Substitutions at the interface of a nanobody with ribonuclease VapC

The surface covered by the nanobody was a largely helical patch of VapC, a bacterial ribonuclease. It combined aliphatic side chains and a phenylalanine with acidic and basic residues, and included a glycine-containing loop. All structures described here, like every gain, loss or lack of change in binding, were computational estimates rather than measurements.

Target sequence: MIVVDTSVVVRLVVGGRDGAEAARLFRQDPEWAGPAILISGVRRVLLGLVRRGSLTVEQAKAMCDDAALALGGRIVTVPSARVIDAALECGLSAEQAEFVVVARELGVPLATGDRAALSAARDVAIWVGTG

Starting nanobody sequence: EVQLLESGGGEVQPGGSLRLSCAASGFTFSLSSMSWYRQAPGKQREWVSTIGVQGITYYAESVKGRFTISRDNAKNTLYLQMSSLRAEDTAVYYCAKNKGFSTLPSEENVEYWGQGTLVTVKP

In silico complex, binder last:
Amino acid sequence: MIVVDTSVVVRLVVGGRDGAEAARLFRQDPEWAGPAILISGVRRVLLGLVRRGSLTVEQAKAMCDDAALALGGRIVTVPSARVIDAALECGLSAEQAEFVVVARELGVPLATGDRAALSAARDVAIWVGTG
Amino acid sequence: EVQLLESGGGEVQPGGSLRLSCAASGFTFSLSSMSWYRQAPGKQREWVSTIGVQGITYYAESVKGRFTISRDNAKNTLYLQMSSLRAEDTAVYYCAKNKGFSTLPSEENVEYWGQGTLVTVKP
Repeated sequence: MIVVDTSVVVRLVVGGRDGAEAARLFRQDPEWAGPAILISGVRRVLLGLVRRGSLTVEQAKAMCDDAALALGGRIVTVPSARVIDAALECGLSAEQAEFVVVARELGVPLATGDRAALSAARDVAIWVGTG
Repeated sequence: EVQLLESGGGEVQPGGSLRLSCAASGFTFSLSSMSWYRQAPGKQREWVSTIGVQGITYYAESVKGRFTISRDNAKNTLYLQMSSLRAEDTAVYYCAKNKGFSTLPSEENVEYWGQGTLVTVKP
């Protein structure tokens, strides 16, 4: 089991050049987990791609369903107090800190394509990307 | 080791039908997007059809309405039912395992290729 952020899920379901490392991670550990805000983040990114003309509406809808499948209902809630503490400790937004807290509570890594999360949460964060 | 073994190719008359199969092993089949590609003599390989992890299907315009992609996750098998075959459908057909869940019709999203099976539609 591994916690993933929005960037990693989007790379899995969209693919392309940046998707190779997300695909490799999924082969190694297909039990992805995350907080409920992950789902909202995926919707936001995919809708942005529709508005820019990079995806059709039907592609984006299907990709949202694929993201839900990858998570398998492993949506984890954490106490607000721990999120606030982690955000202040790590210098992260509340949204970024929530991913860190979920990974800490589950005792598993956080896979991220976000360098701020990677450097701020060195106890749990692992890099998913080229380079 | 990932293996993709195509079968079901052969010769048919125009208007005929064939069913291609691709036996998959070495990966979790139900968690991979799968595609068919084809390469006619002297042509570049082209995308034919994709089936996503949740069974949503996509087709190239040239085959829409004539070909049906399907999957049997219990048997780790990908299918392509081809009907109303034409001379321009003559090609080697390749089973493809895509990277992750991607259904975009691009070879850069293909992770593994099969060996191919020849389909010949007589003039």

Residues were numbered sequentially along each chain, not by an antibody convention. Each candidate was made from, and compared with, the best design so far, called the template.

The first candidate, E108D/E111D, shortened two acidic side chains in the nanobody's CDR3. E108 had only grazed target G16, whereas E111 formed a salt bridge with target R27. Predicted binding was reduced. D108 remained marginal, and D111 kept only a faint contact with R27. Aspartate, one methylene shorter than glutamate, probably lacked the reach for the salt bridge, although the two substitutions were not tested separately.

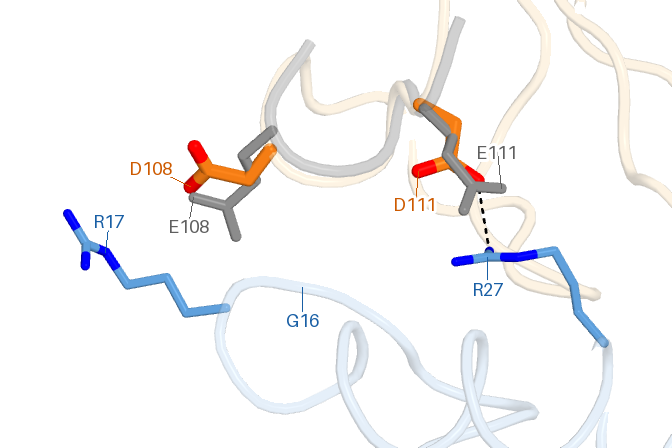
E108D/E111D near target G16, R17 and R27, with old side chains in gray, new ones in orange and target residues in blue. In every panel, a dashed line is a polar contact in that particular model; the discussion ignores those that don't recur across predictions.

V53I/S102R enlarged a CDR2 valine that rested against target L69 and a CDR3 serine that hydrogen-bonded to the backbone of target V14. This candidate was predicted to bind far worse. It could not be placed reliably on the target, so its contacts were unknown. A long, charged arginine may have been hard to accommodate where serine had approached the backbone so closely.

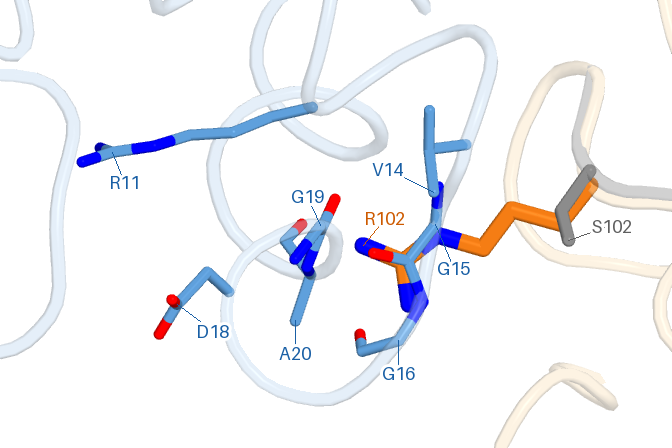
S102R, laid onto the template's pose, with target R11, V14, G15, G16, D18, G19 and A20.

In I56L/G100L, leucine replaced both a CDR2 isoleucine lying against target A62 and a CDR3 glycine that brushed target L12 and A23. Predicted binding was greatly reduced, and no dependable model of the complex emerged. Glycine can fit spaces and adopt backbone conformations that leucine cannot, which suggested disruption of CDR3, but a contribution from I56L could not be excluded.

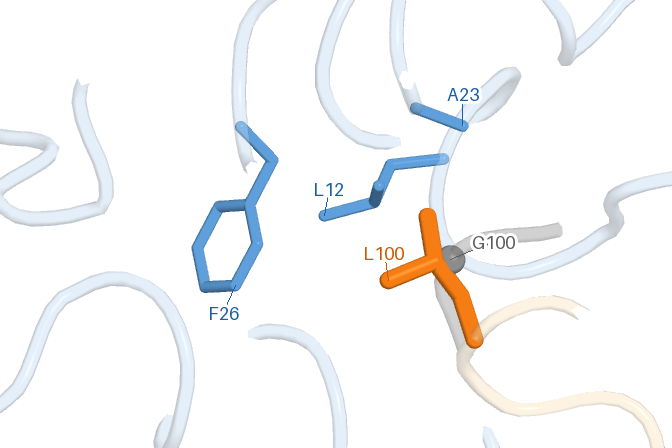
G100L with target L12, A23 and F26.

I56S exchanged the same isoleucine, next to target A62, for a small polar residue. The candidate was predicted to bind better and became the template. S56 scarcely reached A62, but two CDR2 neighbours gained contacts, V53 with target D66 and Y58 with target Q59. Removing bulk may have allowed the rest of the loop to settle against the helix.

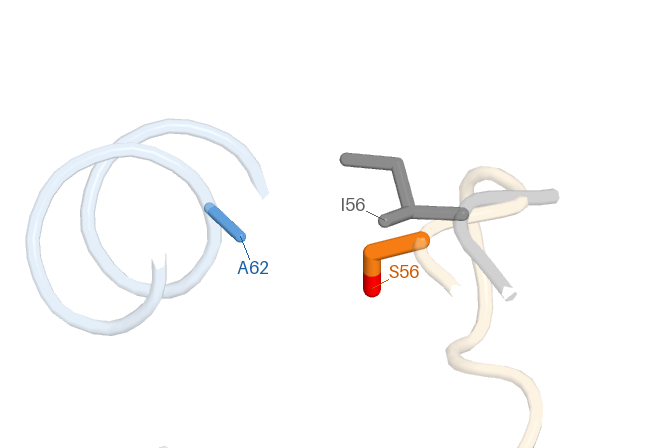
I56S with target A62.

S102W/T103W introduced adjacent tryptophans into CDR3, where S102 bonded to the backbone of target V14 and T103 lightly touched target M63. Predicted binding was much reduced. The nanobody's position on the target became uncertain, plausibly because two indole rings were too large for a stretch of loop running so near the surface.

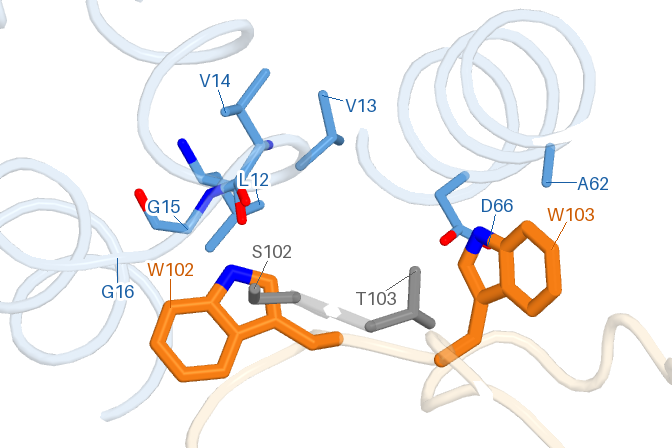
S102W/T103W with target L12, V13, V14, G15, G16, A62 and D66.

Q54H altered a CDR2 glutamine that lay against target L69 and formed hydrogen bonds with target D66 and the backbone of target D65. The resulting nanobody was predicted to bind worse. Histidine nevertheless preserved these interactions and added packing against D65, so the contacts did not explain the decline.

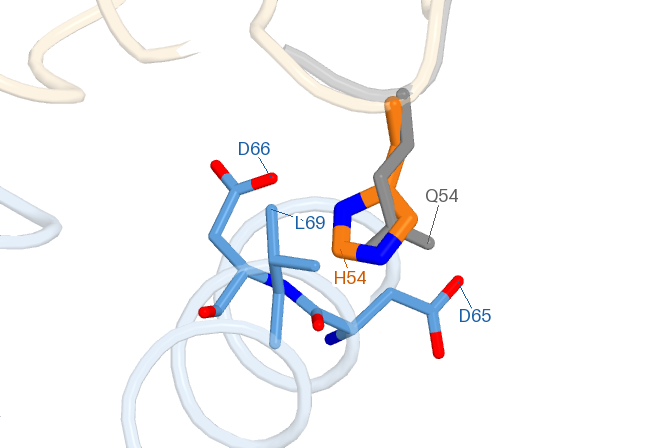
Q54H with target D65, D66 and L69.

F101I/L104I changed two hydrophobic residues of CDR3. F101 sat among target L12, V13, F26, D66 and L69, while L104 leaned on target V14. This candidate was predicted to bind far worse, and no reliable binding arrangement was found. Isoleucine is shorter than phenylalanine and lacks its flat ring, so it probably filled the mostly nonpolar site poorly. The altered branching at position 104 may also have mattered.

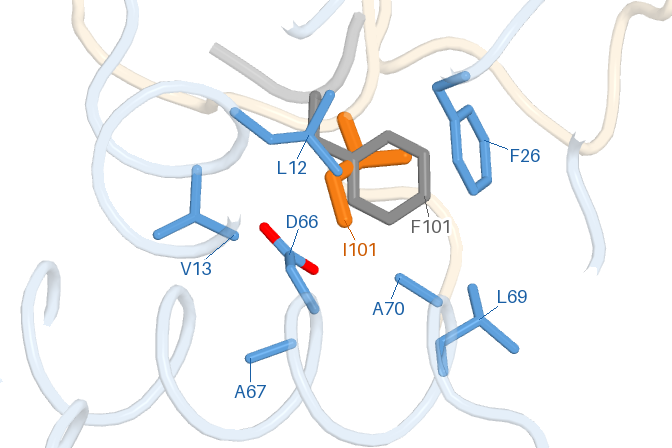
F101I with target L12, V13, F26, D66, A67, L69 and A70.

S56T added a methyl group to the CDR2 serine, which made only glancing contact with target A62. Predicted binding was essentially unchanged, and the template kept serine. Threonine restored packing against A62 without evident benefit. Since isoleucine had also made this contact, the preference at position 56 seemed to reflect modest size or polarity more than contact with the alanine.

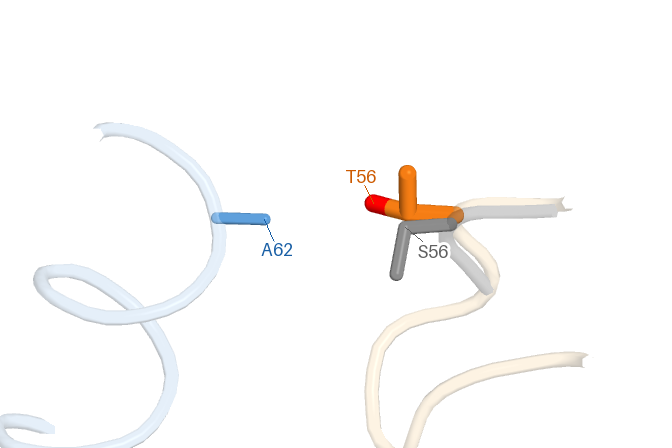
S56T with target A62.

L31H/Q54G combined substitutions in two loops. In CDR1, L31 rested on target F26; in CDR2, Q54 touched target L69 and hydrogen-bonded to target D66 and the D65 backbone. Predicted binding was greatly improved, and this candidate, still carrying I56S, became the template. H31 reached target P30 as well as F26, and G54 bonded to D66 through its own backbone. Meanwhile, nanobody K99 and F101 lost their packing against target A20 and L69, respectively, and nanobody N109 lost its hydrogen bond to the backbone of target G16. The histidine ring may have suited the phenylalanine and proline rings, and glycine may have eased the approach of CDR2 to the helix, but the gain could not be assigned to either alone.

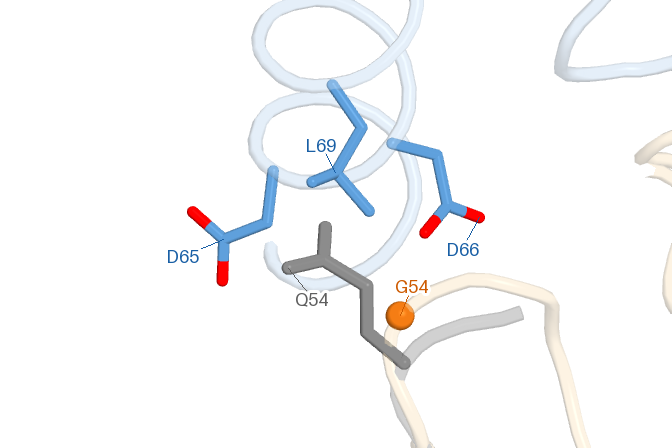
Q54G with target D65, D66 and L69.

G54A/L104G added a methyl group where the CDR2 backbone bonded to target D66, and removed a CDR3 side chain that now only skimmed target V14 and Q59. Against the new template, predicted binding was sharply reduced. A54 kept the hydrogen bond and packed against target D65 and D66, and nanobody V53 and F101 regained contact with target L69. However, G104 had no stable partner, nanobody Y58 left target Q59, and nanobody S102 lost its bond to V14. Either crowding at position 54 or a more flexible CDR3 could have caused this rearrangement.

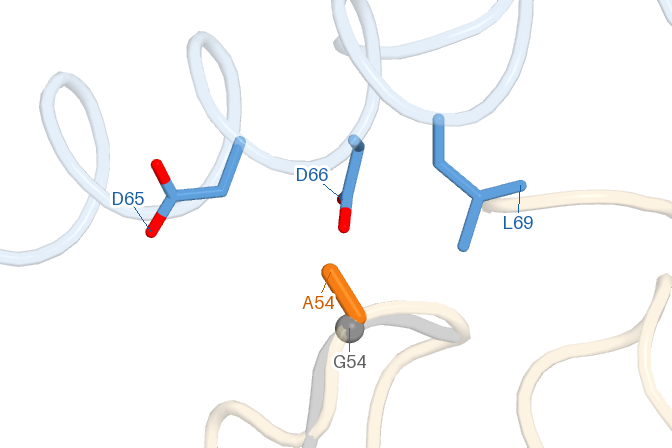
G54A with target D65, D66 and L69.

V53I/K99N replaced the CDR2 valine lying against target D66 and a CDR3 lysine that just reached target A23. The candidate was predicted to bind about as well as the template and was not carried forward. I53 contacted both D66 and L69 of the target, and N99 met target A20. Unless their effects cancelled, both substitutions were tolerated, which made S102R the likelier cause of the earlier loss with V53I/S102R.

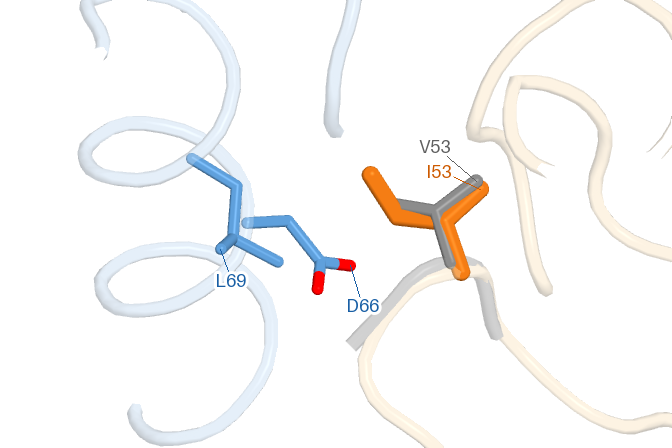
V53I with target D66 and L69.

H31T put threonine in place of the CDR1 histidine that spanned target F26 and P30. This nanobody was predicted to bind worse. T31 still touched F26 but no longer packed against P30. As a single substitution, it supported a role for histidine in the template, probably because the ring could cover both target residues and a short, branched side chain could not.

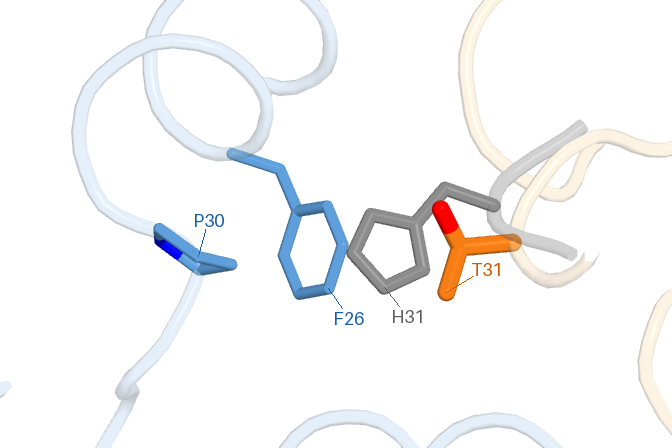
H31T with target F26 and P30.

Y58F removed the hydroxyl from the CDR2 tyrosine resting on target Q59. There was little change in predicted binding, and tyrosine was retained. F58 lay against target E58, Q59 and A62. In CDR3, L104 gained packing with target V14 and M63, and N109 recovered its bond to the backbone of target G16. The hydroxyl thus appeared dispensable, and the additional contacts brought no clear advantage.

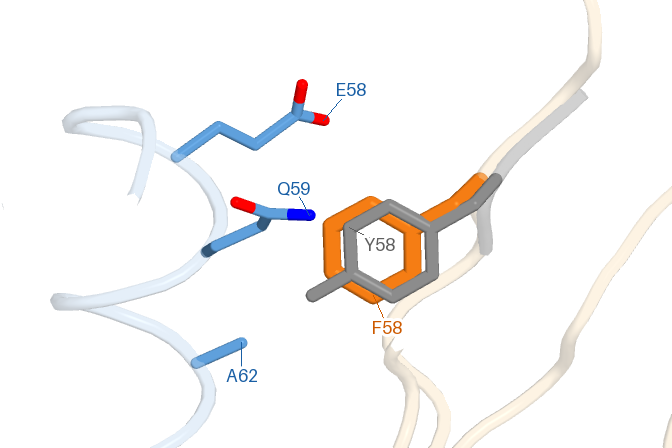
Y58F with target E58, Q59 and A62.

S102T modified the CDR3 serine that hydrogen-bonded to the backbone of target V14. Predicted binding stayed about the same, leaving the template in place. Threonine preserved the bond, while nanobody K99 gained contact with target A20 and nanobody L104 with target V14 and M63. Set beside the candidates carrying arginine or tryptophan here, this suggested that a small hydroxyl-bearing residue suited the position, with room for an extra methyl group.

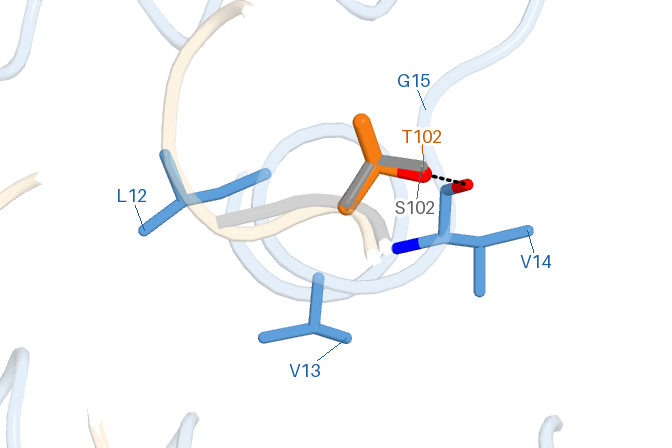
S102T with target L12, V13, V14 and G15.

Y58W/F101Y enlarged two aromatic residues of the nanobody. Y58 contacted target Q59, and F101 was surrounded by target L12, V13, F26, D66 and A70. The pair left predicted binding roughly unchanged and was not adopted. W58 extended over target E58, Q59 and A62, and Y101 kept the same partners as phenylalanine. Nanobody L104 also reached target M63, and N109 bonded to the backbone of target G16. Both substituted positions apparently accepted another aromatic ring, in contrast to the large loss seen when isoleucine occupied positions 101 and 104.

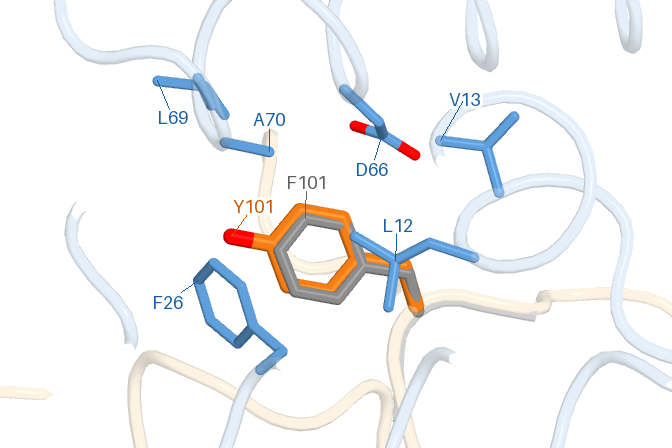
F101Y with target L12, V13, F26, D66, L69 and A70.

G54Y placed an aromatic side chain at the CDR2 glycine whose backbone bonded to target D66. The candidate was predicted to bind much worse. Y54 packed against target D66 and L69, but the hydrogen bond disappeared and the nanobody shifted on the surface. Its V53 and F101 both lost contact with D66, and its Y58 with target Q59, although L104 gained contact with target M63. The ring probably could not fit without displacing neighbouring parts of the interface.

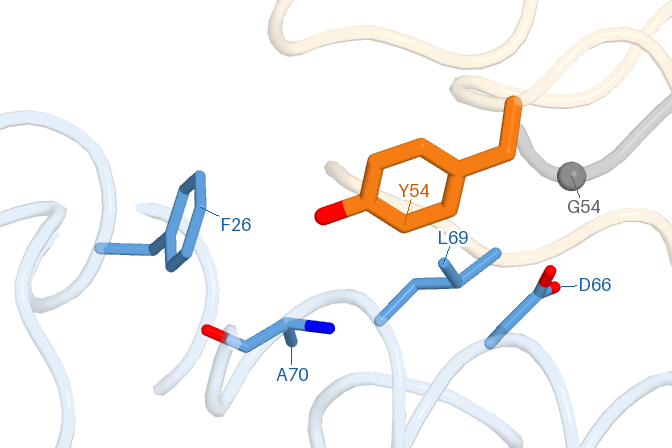
G54Y with target F26, D66, L69 and A70.

The best design overall was L31H/Q54G/I56S, which was predicted to bind far better than the starting nanobody and had a confidently modelled interface.

Final nanobody sequence: EVQLLESGGGEVQPGGSLRLSCAASGFTFSHSSMSWYRQAPGKQREWVSTIGVGGSTYYAESVKGRFTISRDNAKNTLYLQMSSLRAEDTAVYYCAKNKGFSTLPSEENVEYWGQGTLVTVKP

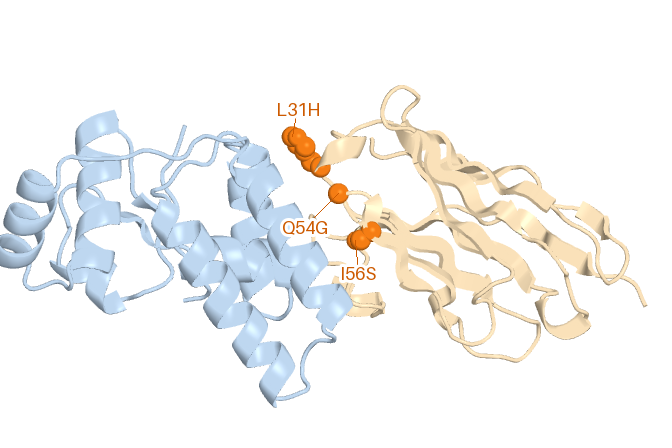
The whole final complex, with the target in pale blue, the nanobody in pale orange and the side chains that differ from the start as orange spheres.

Taken together, the predictions favored a binder that engaged VapC through all three loops. In CDR3, they favored phenylalanine or tyrosine at position 101, against target L12, V13, F26, D66 and A70, and serine or threonine at position 102 to bond with the backbone of target V14. Glutamate at position 111 supplied the length to pair with target R27. In CDR1, histidine at position 31 covered target F26 and P30. In CDR2, the preferred combination was glycine at position 54, with its backbone bonded to target D66, and serine or threonine at position 56. Valine or isoleucine served at position 53, and each aromatic residue tried at position 58 was accommodated beside target Q59.

The predictions argued against bulk at nanobody position 54, isoleucine at 56 and threonine at 31. Less certainly, because the evidence came from paired substitutions, they also disfavored large residues at positions 100, 102 and 103, loss of the ring at 101, replacement of the leucine at 104 and a shorter acid at 111. Additional contacts alone were a poor guide to predicted binding, which was best when small residues lay close to the target and rings occupied the sites that had room for them.